# Redesigning a nanobody against a bacterial PIN domain protein

The nanobody covered a patch of a bacterial PIN domain-containing protein made of a helix bearing leucines and a tryptophan, a neighbouring loop, and the helices on either side of that loop.

Target sequence: MNLLLDTQIMLWRLLHTATRELMATKHCLVSVASIWEVAIKYRLGKLAVDPTSFRDESLAAGATLLPINDAHAIETVRLPGIYEDPFDRLLIAQAGIEGLVAVSADARWDQYGIARRRP

Starting nanobody: QVQLVESGGGLVQPGGSLRLSCAASGFTIYDYIMIWVRQAPGKGPEWIAYIHKSEPRNRDDSTKGRFTISRDNAKNTLYLQMTSLKPEDTALYYCARLDEDTLEIEYRGPGTQVTVSS

Predicted complex (target, then binder):
Amino acid sequence: MNLLLDTQIMLWRLLHTATRELMATKHCLVSVASIWEVAIKYRLGKLAVDPTSFRDESLAAGATLLPINDAHAIETVRLPGIYEDPFDRLLIAQAGIEGLVAVSADARWDQYGIARRRP
Amino acid sequence: QVQLVESGGGLVQPGGSLRLSCAASGFTIYDYIMIWVRQAPGKGPEWIAYIHKSEPRNRDDSTKGRFTISRDNAKNTLYLQMTSLKPEDTALYYCARLDEDTLEIEYRGPGTQVTVSS
Repeated sequence: MNLLLDTQIMLWRLLHTATRELMATKHCLVSVASIWEVAIKYRLGKLAVDPTSFRDESLAAGATLLPINDAHAIETVRLPGIYEDPFDRLLIAQAGIEGLVAVSADARWDQYGIARRRP
Repeated sequence: QVQLVESGGGLVQPGGSLRLSCAASGFTIYDYIMIWVRQAPGKGPEWIAYIHKSEPRNRDDSTKGRFTISRDNAKNTLYLQMTSLKPEDTALYYCARLDEDTLEIEYRGPGTQVTVSS
């Protein structure tokens, strides 16, 4: 079972040790979209974790990076309009196309017909 | 009414030690994720250490084990113990409270300057 971690779950892993068992026992992926979201928030002064550190520490924790391709971007048009955050929409599209189980605390993801696991 | 006030910075020689303090008022620091961040001239902010409940995390990759976060709940004060200081540790150091849902900085202090120089 391959897991796609949302940005907040990966930030929790980097800033808090409570989720280490999940990453030790499952193959986890972190999207390039999450790196981009971190970069935006870091530049705005909202996060103290810079995007290079986010990437490097995700890899050191055993995550595999998931690149964004054209199919991922195109699929976002087909998602219901329930949720407008472009980063979350892209992560949801990636999970669906790549057959990944999304790890997110946000139950609204359940409305998109993808598999979701709570953290 | 939330306030964070850092102290303990100053000029120190290479190899020296400092203990930074962050006095919090308007909230109980045990209940929140608290973080130390530094910002050197011309660089972006860099997280150093955080603590949540009884779980501290020091960032060992950049500080190489020289910096340790701690907290005194009775004084509602956060600390950063810094040892073996180097010129590259020169920065403004501030503490912050994070939003536990987004992990974004909600409140920060004005910071305390640490300067490591011969």

All structures and binding outcomes here were predicted computationally, not measured. Numbering runs sequentially along each chain and follows no antibody scheme.

At the start, the binder's three variable loops (CDR1, CDR2 and CDR3) gathered around target W12 and L15, while its framework lay against target Y42, A48 and V49. Each design made replacements in the template, the best binder up to that point, and was compared with it.

1. D101Y + L103P + E104D, all in CDR3, ranked far lower. In the template, L103 rested on target L11, W12 and L15, and E104 formed a salt bridge with target K41. The new design could not be placed reliably. Proline may have distorted the loop, but its effect could not be separated from the others.

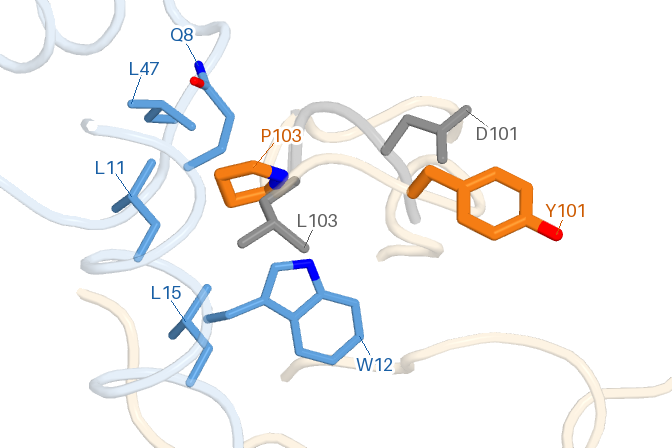
D101Y + L103P overlaid on the template's pose, with old side chains gray, new ones orange and target residues, including L11, W12 and L15, blue. Only one of the repeated predictions is pictured each time, with dashes for its possible hydrogen bonds; only those that persist from model to model count as bonds in the text.

2. I35M + H52N ranked about level with the template. In CDR1, methionine reached target L15, where isoleucine had only grazed target A48. In CDR2, asparagine traded histidine's packing against target W12 for a hydrogen bond to target H16. Neither replacement was kept.

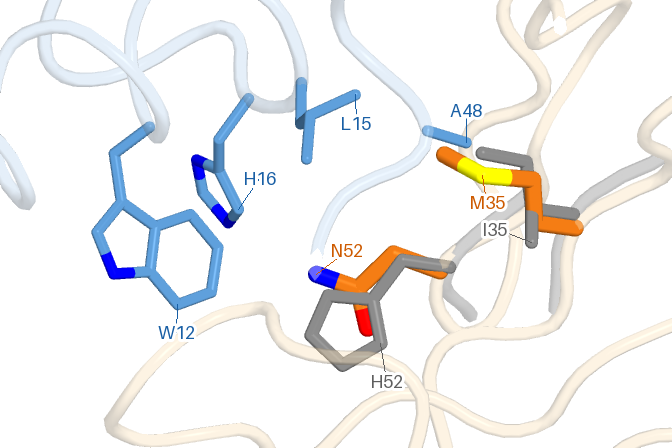
I35M + H52N beside target W12, L15, H16 and A48.

3. I35F + E55R + T102I left predicted affinity essentially unchanged. The phenylalanine lay against target L15, A48 and V49, the arginine hydrogen-bonded to target H16, and the isoleucine made little contact. Losses elsewhere, including binder I33 against target W12, may have offset these gains.

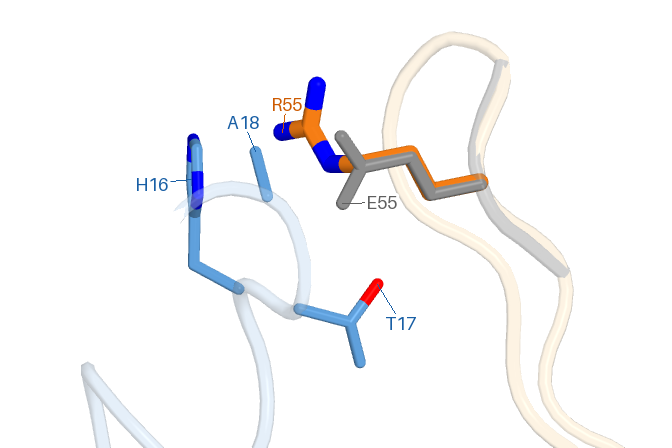
E55R near target H16, T17 and A18, with the old binder overlaid on the new pose.

4. Y50A + R59Y + T102D was a comparable predicted binder. Alanine gave up the tyrosine's hydrogen bonds to the backbone of target L15 and H16. Binder position 59 exchanged polar links to target S53 and E57 for packing on target L14, while position 102 stayed peripheral. Those polar contacts appeared dispensable in this combination.

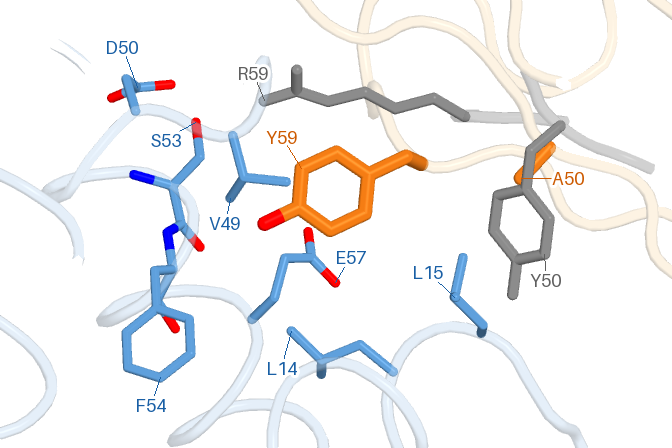
Y50A + R59Y among target L14, L15, S53 and E57.

5. With E100Y + E104K + I105A, predicted affinity fell sharply. No dependable pose emerged. Binder E100 and I105 had made backbone hydrogen bonds to target W12 and K46, respectively, and E104 had lain against target K41 and K46. A lysine there would plausibly be repelled, although it was not tested alone.

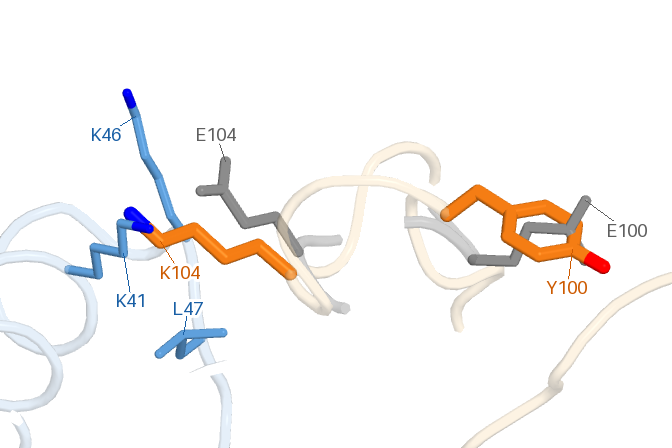
E100Y + E104K overlaid on the template's pose near target K41, K46 and L47.

6. I33L + Y50M ranked higher and became the template. Leucine preserved CDR1's contact with target W12. Methionine lost the tyrosine's hydrogen bonds but settled against target L15 and H16, which also gained packing from binder R57 and E55, respectively. A flexible nonpolar side chain may have let CDR2 fit more closely.

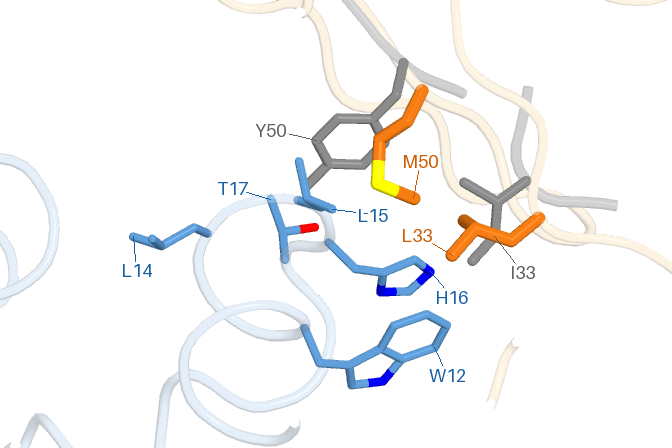
I33L + Y50M with target W12, L14, L15 and H16.

7. E55S + L103I + E104D made no appreciable difference to the ranking. Serine largely let go of target H16, but isoleucine still met target L11 and W12, and aspartate retained the salt bridge to target K41. The conservative CDR3 replacements apparently preserved the necessary chemistry.

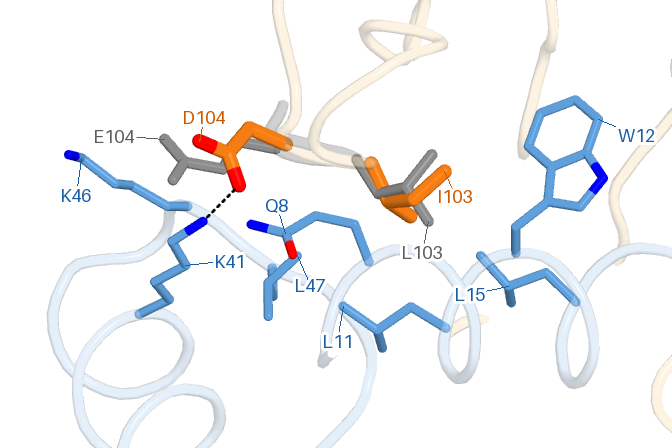
L103I + E104D beside target L11, W12, K41 and K46.

8. M50I + H52W was a better predicted binder, and both replacements were carried forward. Isoleucine stayed on target L15, and tryptophan spanned target W12 and H16, as histidine had. Target L15 gained contact with binder L103 and lost it with binder R57. Better nonpolar packing was a possible cause, though neither replacement was isolated.

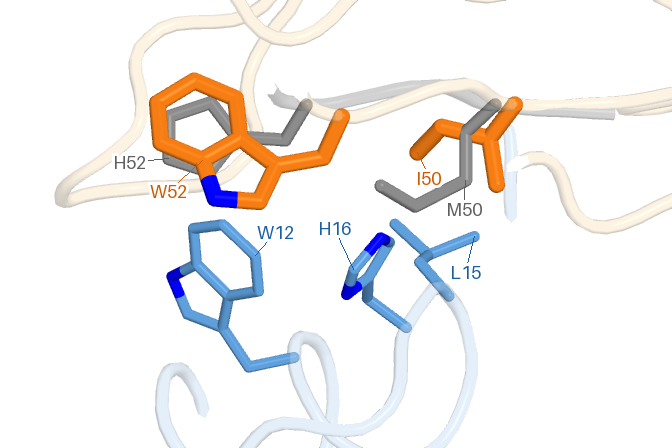
M50I + H52W with target W12, L15 and H16.

9. W52Y + E104Y was a poorer predicted binder. The smaller ring at binder position 52 left target W12 and only brushed H16. Binder Y104 hydrogen-bonded to target K41 and added packing on target L47 but, being neutral, could not form the salt bridge. Either loss could have mattered.

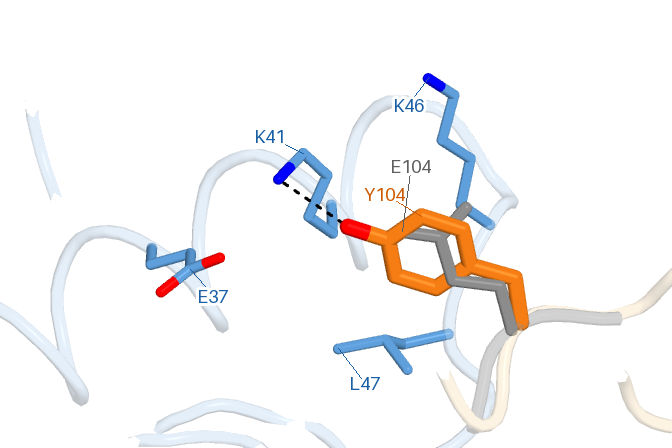
E104Y among target E37, K41, K46 and L47.

10. E104K + I105D ranked far below the template. Its position on the target was uncertain, leaving only the old contacts as clues. As in design 5, lysine replaced the acidic partner of target K41. Aspartate also put a charge where binder I105 had paired backbone to backbone with target K46, possibly unsettling that pairing.

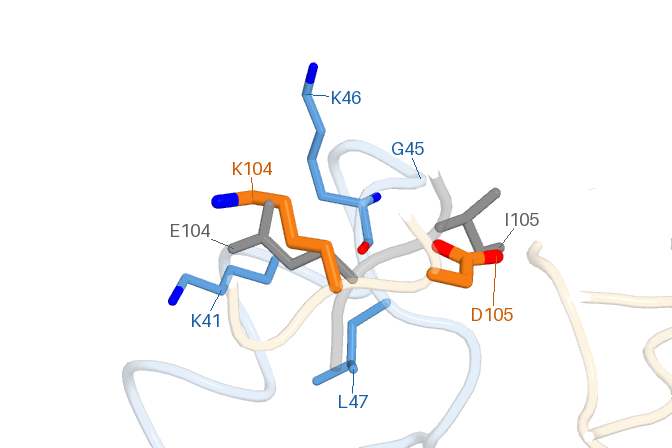
E104K + I105D near target K41, G45, K46 and L47.

11. R59Y + L103D lowered predicted affinity steeply. No trustworthy complex was obtained. Binder R59 had hydrogen-bonded to target S53, but tyrosine there had been tolerated in design 4. The likelier culprit was aspartate, since burying a charge against nonpolar target L11, W12 and L15 would be costly.

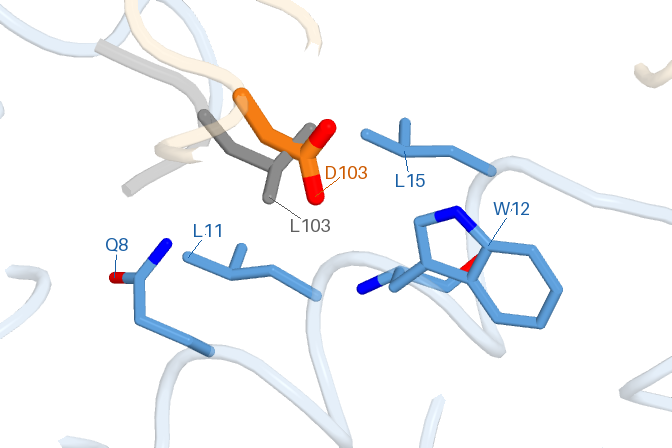
L103D beside target Q8, L11, W12 and L15.

12. After W52H + R57S, predicted affinity held steady. Histidine kept the contact with target W12 but not H16. Arginine had hydrogen-bonded to the backbone of target R13 and L14 while sitting near the positive charges of target R13 and R20. Serine bonded to the backbone of target L15 instead, and reduced repulsion may have balanced the losses.

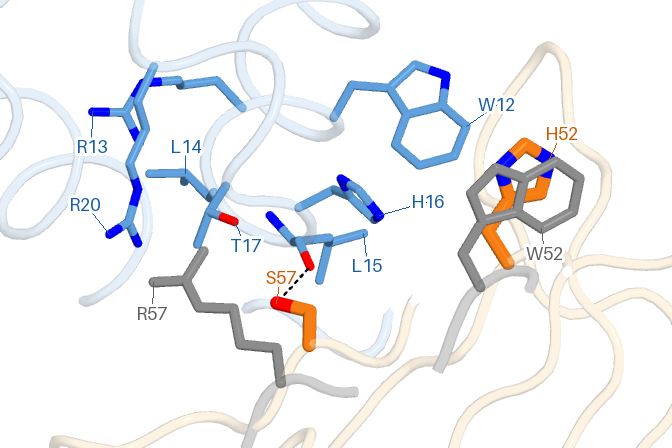
W52H + R57S with target W12, R13, L15, H16 and R20.

13. E55L + R57I was a much poorer predicted binder. Leucine touched target H16 as glutamate had, while isoleucine swapped arginine's hydrogen bonds for packing on target L15 and H16. Binder W52 lost its own contact with H16. These modest shifts did not readily explain so large a drop.

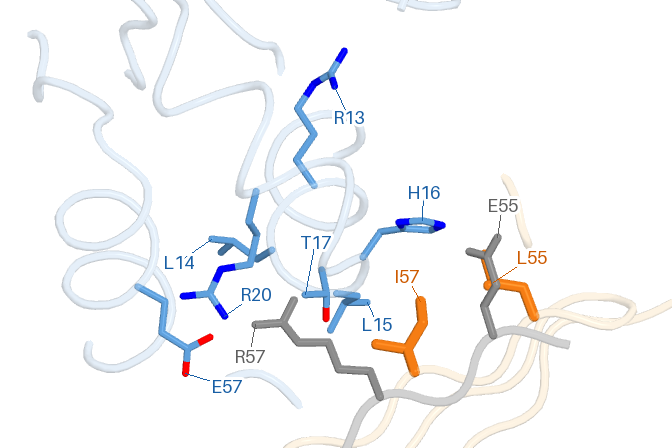
E55L + R57I near target R13, L14, L15 and H16.

14. I50Y + R57K ranked much lower. Tyrosine regained a hydrogen bond to the backbone of target L15, but lysine lost arginine's hydrogen bonds and remained near positively charged target R20. Binder L33 left target W12, and binder W47 lost its backbone bond to target A48, suggesting that the binder had shifted.

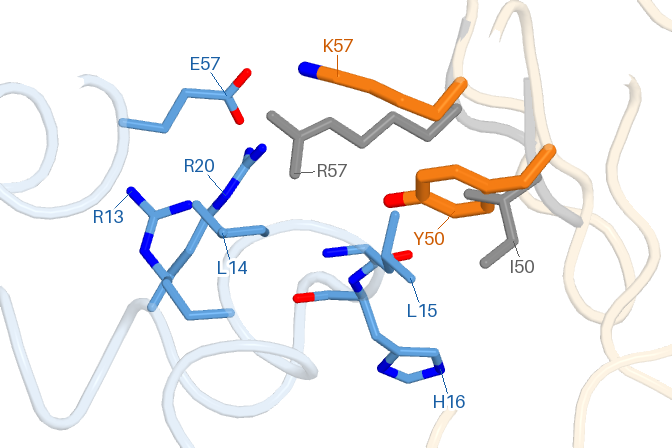
I50Y + R57K beside target R13, L14, L15 and R20.

15. Predicted affinity fell with L98Y + L103V. The shorter valine touched target Q8, L11 and W12 but no longer reached L15. Tyrosine made firmer contact with target L15 than binder L98 had, so the contacts gave no clear reason for the decline.

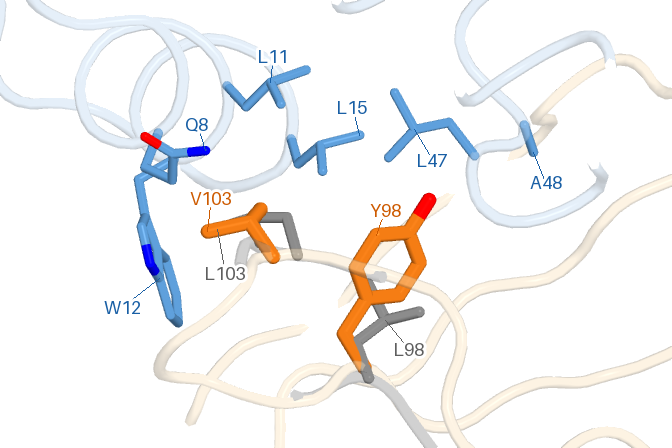
L98Y + L103V among target Q8, L11, W12 and L15.

16. I50Y + R57I + L103G gave a far poorer predicted binder. Tyrosine hydrogen-bonded to the backbone of target L14 and L15, and isoleucine lay against target R20. Glycine, having no side chain, gave up leucine's packing on target L11, W12 and L15, which probably contributed to the fall.

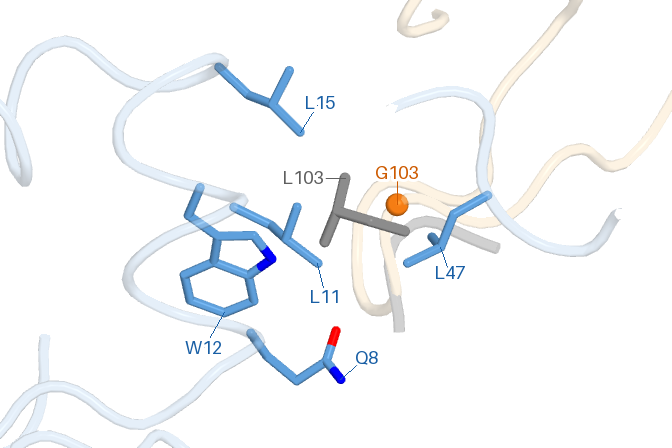
L103G with target Q8, L11, W12, L15 and L47.

17. E55Q + R57Y ranked lower. Glutamine kept only a faint touch on target H16, and tyrosine lay across target L14 and L15 without arginine's hydrogen bonds to the target backbone. The ring's packing may not have repaid those losses.

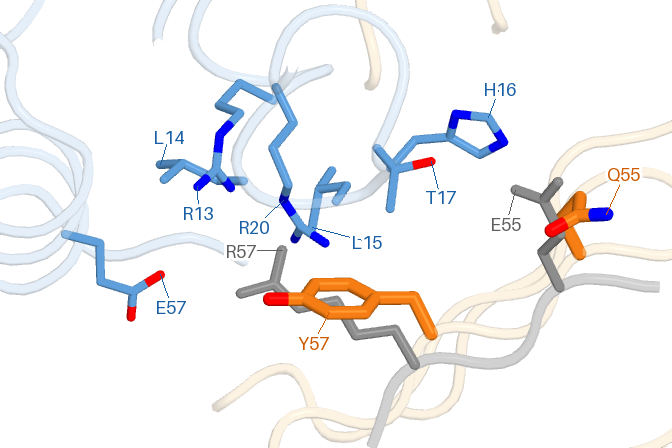
E55Q + R57Y near target R13, L14, L15 and H16.

18. With I50M + W52N + R57I, predicted affinity rose, and the design became the template. Methionine covered target L14 as well as L15, isoleucine also met L15, and asparagine had no consistent partner. Binder L33 moved from target W12 to L15, and binder D101 gained a backbone hydrogen bond to W12. Binder W47 lost its backbone bond to target A48, as in design 14, so that loss alone was not decisive. R57I had also appeared in two much poorer predicted binders, suggesting that its value depended on the accompanying residues.

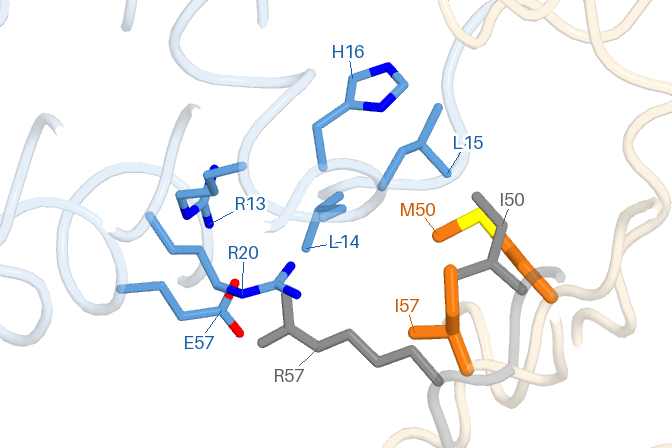
I50M + R57I beside target R13, L14, L15 and R20.

Design 18 was the best overall and ranked far above the starting nanobody, with a confidently modelled interface. It carried I33L + Y50M + H52N + R57I.

Final nanobody: QVQLVESGGGLVQPGGSLRLSCAASGFTIYDYLMIWVRQAPGKGPEWIAMINKSEPINRDDSTKGRFTISRDNAKNTLYLQMTSLKPEDTALYYCARLDEDTLEIEYRGPGTQVTVSS

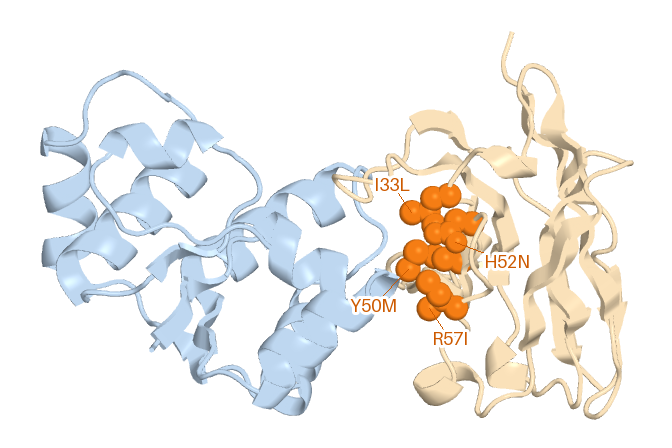
The whole final complex, with the target pale blue, the binder pale orange and the side chains of I33L + Y50M + H52N + R57I as orange spheres.

Against this target, the predictions favored a cluster of nonpolar, non-aromatic side chains around target L15, supplied by binder L33, M50, I57 and L103. Position 50 did best with methionine or isoleucine, and position 103 with leucine or isoleucine. Position 52 accepted several sizes, while isoleucine at 57 was favored only alongside M50 and N52.

They also favored an acid at binder position 104, facing target K41, with binder I105 pairing along the backbone of target K46. Binder R59 met target S53 and E57 but appeared replaceable. Framework V37, P45 and W47 covered target Y42, A48 and V49 and were never varied.

Designs ranked lower when they carried proline, glycine, aspartate or valine at binder position 103, lysine or tyrosine at 104, or a restored tyrosine at 50. Each came with other replacements, so the case for avoiding them rested on patterns across designs.